Scientist: The target is a VOC family protein from Cytophagales: MVRIISYLTFSGNCKEAMTFYQKCLGGELQIQLVGESPGASALPHSIHRYVLQAELRNGSVEMMATDLVGDDGLKPGNTVSMMIFCKTKKEFNTYFKKLSTGGTIIQPAKKNFWGVWFGTLQDRYGNYWLLQFS

The starting nanobody is: EVQLVESGGGLVQPGGSLTLSCAASGFTISTNIMAWYRQAPGKKRELVAGILNKRIIFYADSVKGRFTISRDNAKNSVYLQMNSLRAEDTAVYYCAAFIVNPLRATLRLDYWGQGTLVTVSS

Predicted complex (target, then binder):
């Protein structure tokens, strides 16, 4: 079965970011650190804190992330956004408020001409979100 | 099949320089942690240097400022530039790979080269 999920890359703050997303969206967060791996004792303690892989799951929500960034570093962009189709207005309001904390609201959370609640934001880690409820 | 092949070892005088190379095949080095270890006669194998990426590089205290690790992703190779060599740097030097398994979200030290001997002697 072919699936597409979001896979985010961070440069050392993956655990913080994914914990923040868990607080925003709920669900179960699993994090695998360099220091928890079988090979960790052969590596200096200073790199044990980096995240090999993190996964946040909440029903149909699935996000993965890592601190294993390539030699060129992070090159953030604006061509990809994560879109949430909220099930209730309360969920929409809560998610929008929490995700925008420390970030920038691009389009305020408002009911549009078609009767759909819609808003867009860039979160504190620079990732883009579209939220919708109808 | 994963293979790591070291080269560049040899005899060098104290204060000299030597460049070790490690050619990797069977995996891509750019997404894994690569490291150099050494083992002197009668001693335990010890970390010399490692690289996760250009911004996360680590060295043993005994070689800081004298040794430089780098990698060339196009050639799938890791290098150890050794300057200001001393008698205590005499050892067999091993290239090692810590492979990230994305299915298990684990990092394992599974692969070693056969080693290359560096002798620092007057």
């Amino acid at each position: 079965m072919v699936r597409i999920i979001s896979y985010l890359t961070f440069s050392g703050n993956c655990k913080e970011a994914m914990t923040f997303y868990q607080k925003c969206l709920g669900g179960e967060l699993q994090i695998q650190l360099v220091g928890e791996s079988p090979g960790a004792s052969a590596l200096p303690h200073s790199i044990h804190r980096y995240v090999l892989q993190a996964e946040l799951r909440n029903g149909s929500v699935e996000m993965m992330a890592t601190d294993l960034v390539g030699d060129d570093g992070l090159k953030p962009g604006n061509t990809v956004s994560m879109m949430i189709f909220c099930k209730t207005k309360k969920e929409f309001n809560t998610y929008f408020k929490k995700l925008s904390t420390g970030g920038t609201i691009i389009q305020p959370a408002k009911k549009n001409f078609w009767g759909v609640w819609f808003g867009t934001l860039q979160d504190r880690y620079g990732n883009y979100w579209l939220l919708q409820f109808s | 099949e994963v293979q790591l092949v070291e080269s560049g070892g040899g005899l060098v005088q104290p204060g000299g320089s030597l460049t070790l190379s490690c050619a990797a095949s069977g995996f891509t080095i750019s997404t894994n942690i690569m490291a150099w270890y050494r083992q002197a006669p009668g001693k335990k194998r010890e970390l010399v240097a490692g690289i996760l990426n250009k911004r996360i590089i680590f060295y043993a205290d005994s070689v800081k400022g004298r040794f430089t690790i780098s990698r060339d992703n196009a050639k799938n190779s890791v290098y150890l530039q050794m300057n200001s060599l001393r008698a205590e740097d005499t050892a067999v030097y091993y290239c090692a790979a810590f492979i990230v398994n994305p299915l298990r979200a684990t990092l394992r030290l599974d692969y070693w080269g056969q080693g290359t001997l560096v002798t620092v002697s007057s």

Where do they meet?

Colleague: Every structure and binding effect here is predicted, not measured. Numbering runs sequentially along each chain, without an antibody scheme. The nanobody covers a hydrophobic stretch of the target around A42, L43, P44 and I47. CDR2 also meets the target loop from L68 to D71, while CDR3 reaches target strand residues Q32, L52 and Q53.

Scientist: What do N53→F and R108→Y do together?

Colleague: Binder N53 hydrogen-bonds to the backbone of target V69, and R108 rests against target P38. The pair is predicted to destabilize the complex severely. No reliable pose emerges, but phenylalanine's side chain cannot make that hydrogen bond, which may contribute. The starting design remains the current lead.

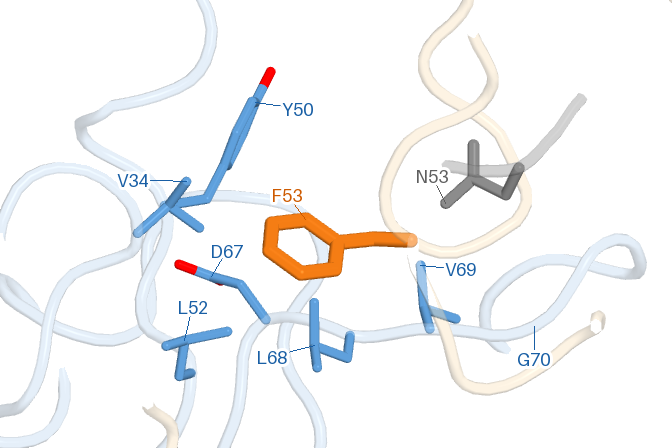
N53→F overlaid on the earlier pose near target L68 and V69, with the old side chain gray, the new one orange and target residues blue. Each close-up shows one of several predicted models, with close polar atoms joined by dashes; a bond that most other predictions lack is treated as absent in the text.

Scientist: What about F58→L?

Colleague: This CDR2 ring lies against target L43, P44 and I47. With leucine, predicted affinity falls. Its placement is uncertain, but a smaller side chain probably covers that patch less well.

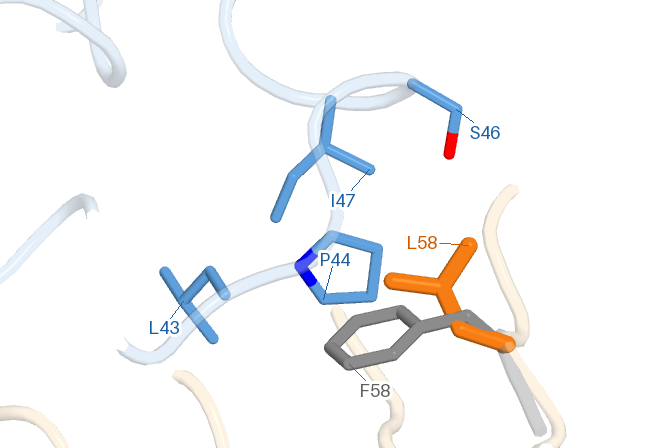
F58→L beside target L43, P44 and I47.

Scientist: And I33→L, L52→K and L107→I?

Colleague: Binder I33 touches target L43, and binder L52 touches target L68. L107 contacts target L52, and its backbone hydrogen-bonds to target S37 and G39. The variant is predicted to weaken binding and has no dependable pose. A charge beside target L68 could be costly, though either change in branching might also matter.

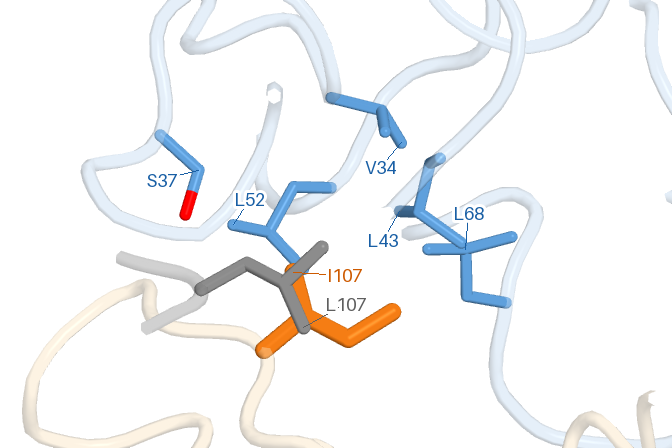
L107→I among target V34, S37, L43 and L52.

Scientist: How do T28→S and A105→G fare?

Colleague: T28 in CDR1 has no lasting contact, while A105 in CDR3 sits against target Q32 and Q53. Together they are predicted to be harmless, with no gain, so neither is kept. S28 still lacks steady contact and G105 only grazes the target, suggesting the methyl group is dispensable here.

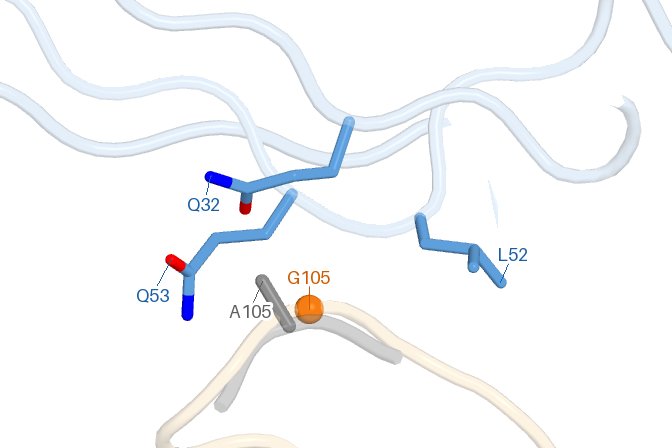
A105→G near target Q32, L52 and Q53.

Scientist: What if A105→G comes with R55→I and L103→I?

Colleague: A105 has those same contacts, R55 just brushes target G73, and L103 has no steady partner. The modelled interface improves, and this becomes the current lead. The backbones of I103 and P102 gain hydrogen bonds to target Q53 and Y7 respectively, although K54 loses its backbone bond to target D71. I55 and G105 make only glancing contact. Beta-branched isoleucine may settle CDR3 against the strands, but its effect is not isolated.

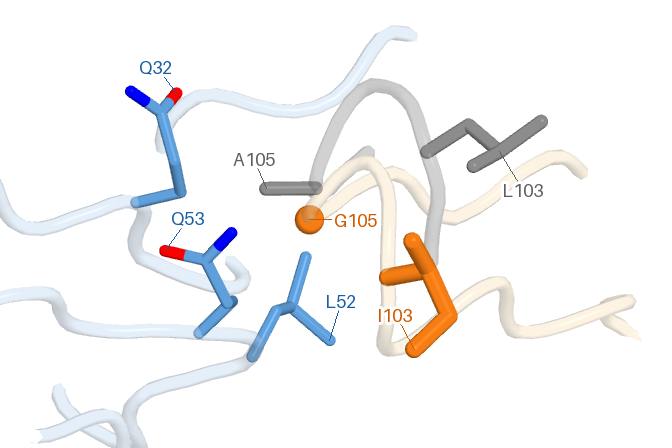
A105→G and L103→I with target Q32, L52 and Q53.

Scientist: From there, what about N53→G, K54→G and P102→L?

Colleague: N53 bonds to and touches target V69, K54 leans on target D71, and P102's backbone bonds to target Y7. Predicted affinity is about unchanged, so the current lead stays. G53 nearly loses contact, but G54 makes a backbone bond to target V69. L102 keeps the Y7 bond and adds packing against target T66 and L68. Gains may offset losses.

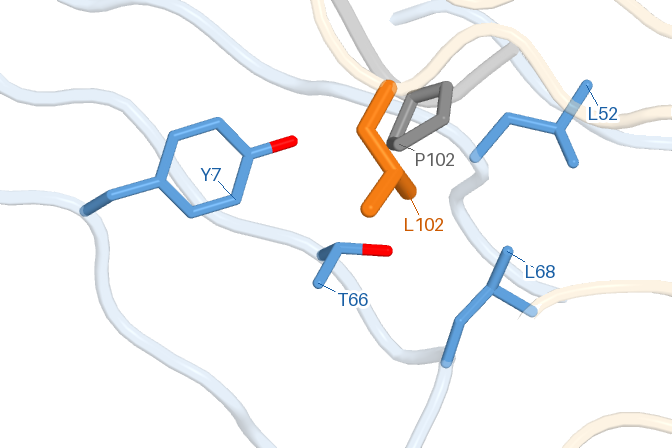
P102→L beside target Y7, T66 and L68.

Scientist: What does I56→F do?

Colleague: I56 in CDR2 rests on target Y50. The mutation is predicted to be harmful. Without a trustworthy pose the cause is unclear, though the ring may be too bulky there.

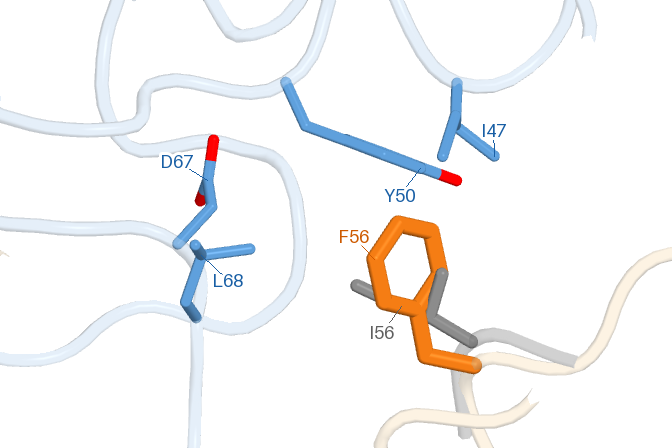
I56→F near target I47 and Y50.

Scientist: And I55→D with F98→H?

Colleague: I55 skims target S11, V69 and G73, while F98 in CDR3 presses against target A42 and L43. Predicted affinity falls sharply, and the pose is unresolved. Both mutations make hydrophobic positions polar, which plausibly suits the A42 and L43 patch poorly, but their effects cannot be separated.

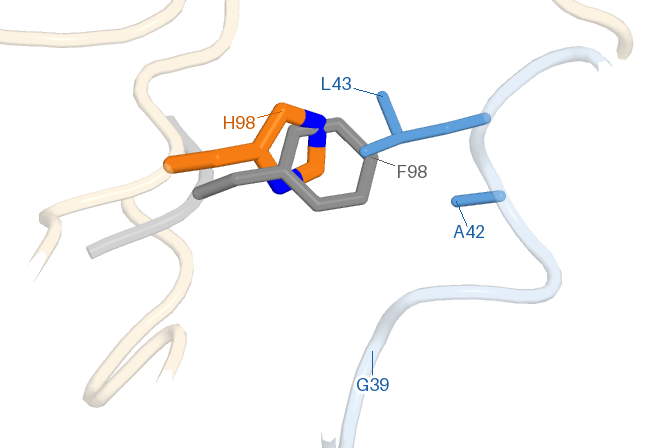
F98→H beside target G39, A42 and L43.

Scientist: How about G105→N and L109→F?

Colleague: Both original residues make only light contact, G105 around target Q32 and Q53, and L109 at target G39 and A42. The pair is predicted to weaken binding greatly. No reliable geometry is available, but one or both sites may lack room for a larger side chain.

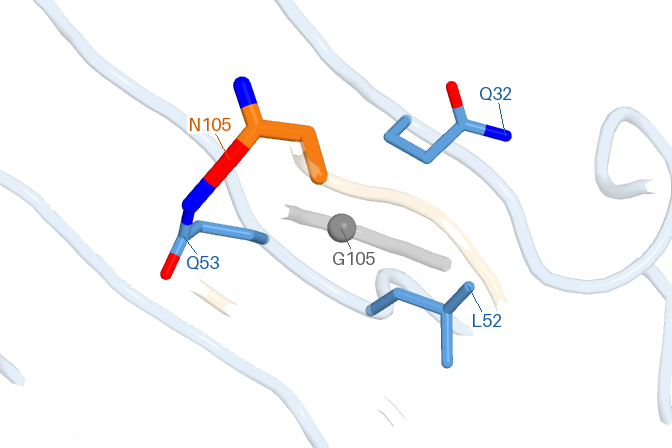
G105→N near target Q32, L52 and Q53.

Scientist: What happens with P102→T and G105→A?

Colleague: P102 offers its backbone bond to target Y7, and G105 hardly reaches the surface. This variant is predicted to stabilize the complex and becomes the current lead. T102 bonds through its backbone to target Y7 and Q53, adds a side-chain bond to Y7 and contacts target T66. The restored A105 meets target Q53, I103 gains contact with Y7, and L107 trades target L52 for V34. Threonine supplies a hydroxyl and a backbone NH that proline lacks, which may explain part of the gain.

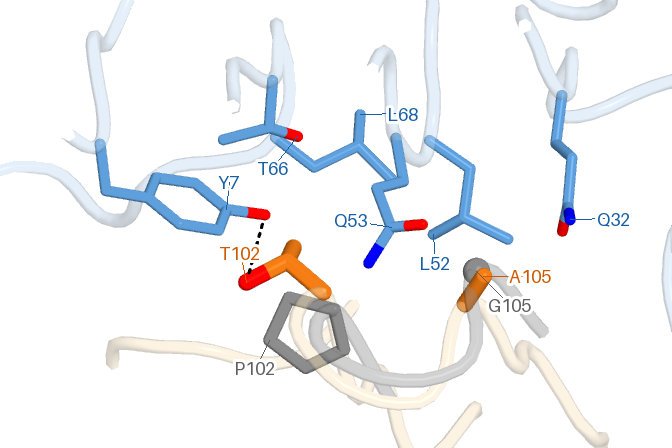
P102→T and G105→A with target Y7, Q32, Q53 and T66.

Scientist: What about I56→T with T102→Q?

Colleague: I56 now touches target I47 and Y50, and T102 engages target Y7, Q53 and T66. The modelled interface deteriorates badly. T56 retains only Y50, Q102 loses the hydrogen bonds, and neighboring I103 releases Y7 and Q53. Long glutamine may displace the loop, while threonine at 56 offers less hydrophobic surface.

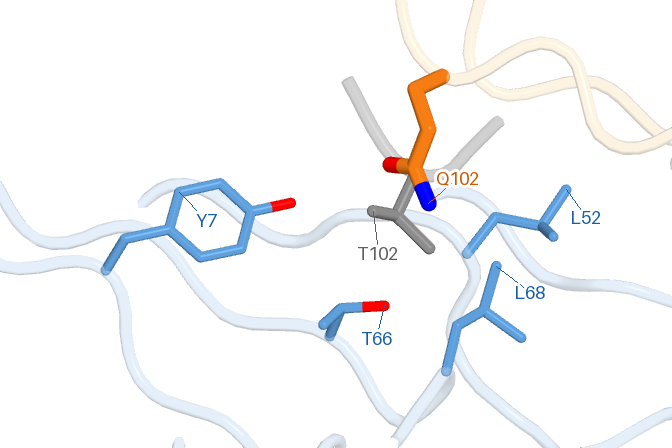
T102→Q beside target Y7, T66 and L68.

Scientist: And I55→V with I103→L?

Colleague: In the current lead, I55 contacts target S11, while I103 lies against target Y7 and bonds through its backbone to target Q53. The combination is predicted to be harmful. V55 keeps S11, but L103 has no steady contact, and T102 loses its backbone bond to Y7 and its packing against target T66. That points to position 103, without proving it.

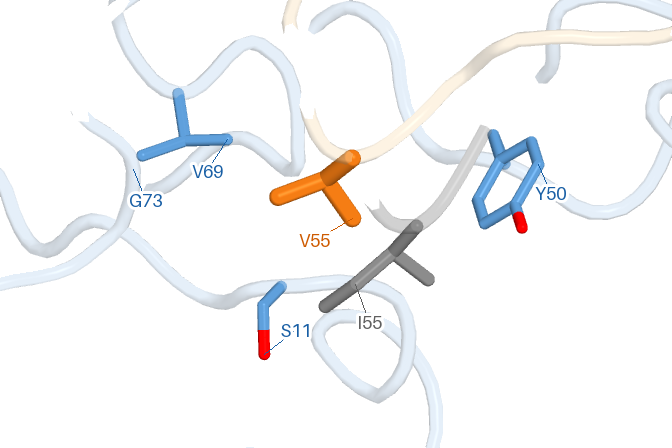
I55→V near target S11, V69 and G73.

Scientist: What does T102→A do alone?

Colleague: It trims the residue that engages target Y7, Q53 and T66, and predicted affinity falls. A102 keeps only the backbone bond to Q53, and I103 also comes off Y7. Threonine's side chain therefore seems both to make contacts and to position its neighbor.

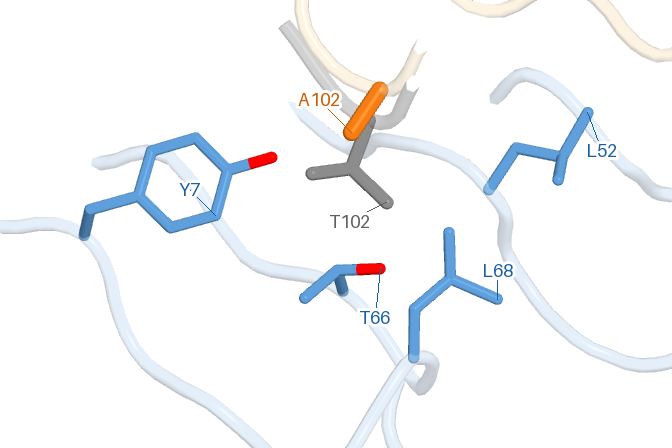
T102→A with target Y7, T66 and L68.

Scientist: How do I33→L and F58→S fare?

Colleague: Both original residues touch target L43, and F58 also covers target P44 and I47. The variant is predicted to destabilize the complex greatly, with no convincing pose. Small, polar serine probably leaves that patch uncovered, though L33 may contribute.

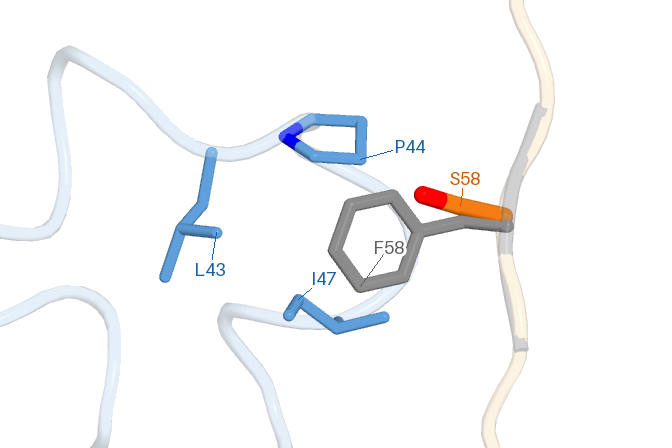
F58→S overlaid on the earlier pose beside target L43, P44 and I47.

Scientist: And F58→V alone?

Colleague: Replacing the ring that spans target L43, P44 and I47 with valine is predicted to weaken binding. Of those three, V58 reaches only P44. Taken with the leucine variant, this suggests that hydrophobicity is insufficient without the ring's breadth.

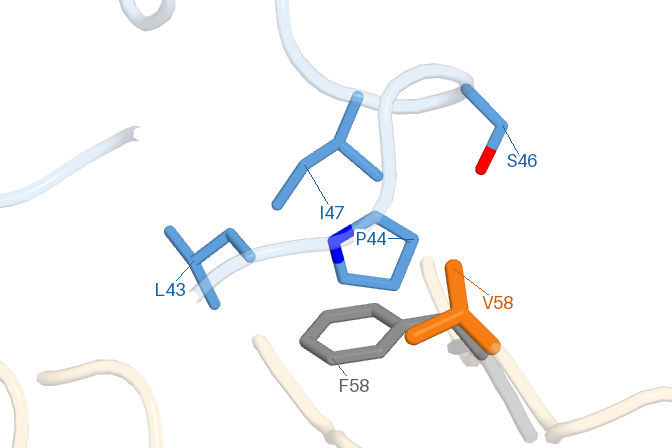
F58→V near target L43, P44 and I47.

Scientist: What about N53→R, T102→F and R104→A?

Colleague: N53 bonds to target V69 and touches target D71, T102 engages target Y7, Q53 and T66, and R104 grazes Q53. Predicted affinity falls steeply. R53 lies against target V69 and G70 without the hydrogen bond. F102 keeps the Q53 bond and meets target L68, but loses Y7 and T66. I103 loses both its partners, and A104 has no steady contact. The new packing apparently cannot replace the lost interactions, though no mutation is isolated.

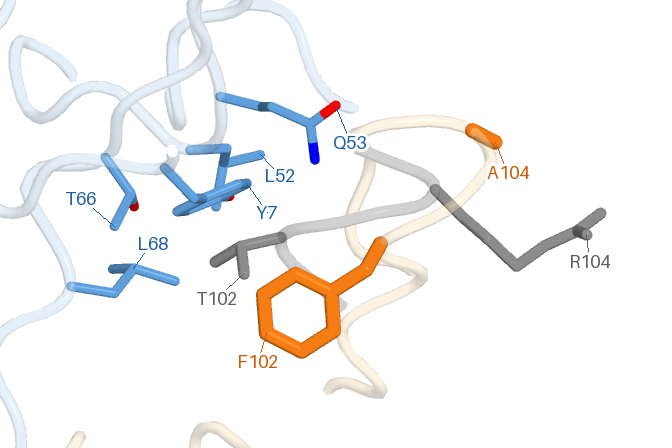
T102→F and R104→A with target Y7, Q53, T66 and L68.

Scientist: What does F98→W do?

Colleague: F98 sits against target A42 and L43. Tryptophan is predicted to be helpful, making this the current lead. W98 keeps both contacts and adds target G39, while binder Y37 gains packing against A42. Binder I33 loses L43, and L107 loses its packing and backbone bond with G39. The larger ring probably covers this patch well enough to outweigh those losses.

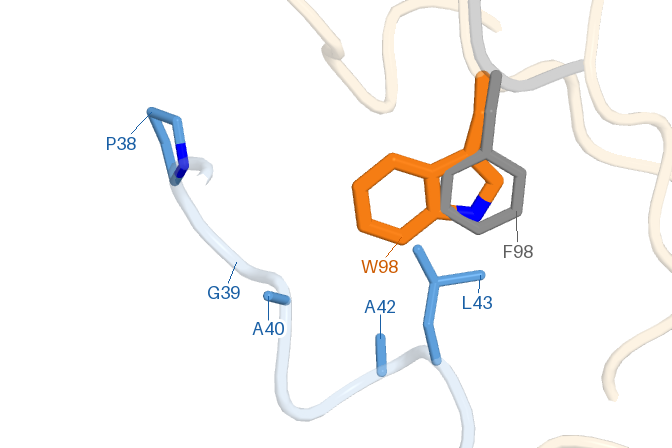
F98→W beside target G39, A42 and L43.

Scientist: Which design is best overall?

Colleague: That one, carrying R55→I, F98→W, P102→T and L103→I, with alanine back at 105. Its predicted binding is far better than the starting design's, and the modelled interface is moderately confident.

Its sequence is: EVQLVESGGGLVQPGGSLTLSCAASGFTISTNIMAWYRQAPGKKRELVAGILNKIIIFYADSVKGRFTISRDNAKNSVYLQMNSLRAEDTAVYYCAAWIVNTIRATLRLDYWGQGTLVTVSS

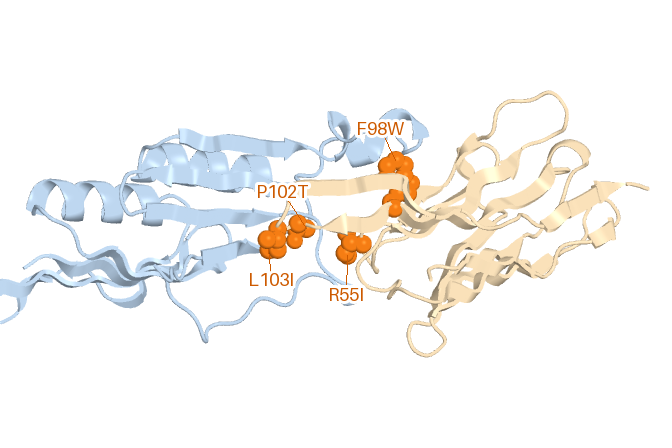
The final complex, with the target pale blue, the binder pale orange and side chains that differ from the start as orange spheres.

Scientist: So what does this target want from a binder?

Colleague: The predictions favor broad aromatic side chains on its hydrophobic stretch: F58 over target L43, P44 and I47, and W98 over target G39, A42 and L43. At target Y7 and Q53, they favor beta-branched T102 and I103, which combine packing with backbone hydrogen bonds, although T102's side-chain bond is absent from the final model. Position 105 accepts alanine or glycine.

The best design also keeps aliphatic binder residues L52 and V100 against target L68, I56 against target Y50, and L107 against target V34 and S37. N53 bonds to target V69, while binder R71 and K54 form salt bridges with target D71 and D72. Positions 53 and 54 do tolerate glycine in one combination.

The predictions argue against shrinking F58, putting phenylalanine at 56 or trimming T102 to alanine. Less certainly, because those mutations come in groups, they disfavor charge at binder 52, histidine at 98, glutamine or phenylalanine at 102, and added bulk at 105 or 109.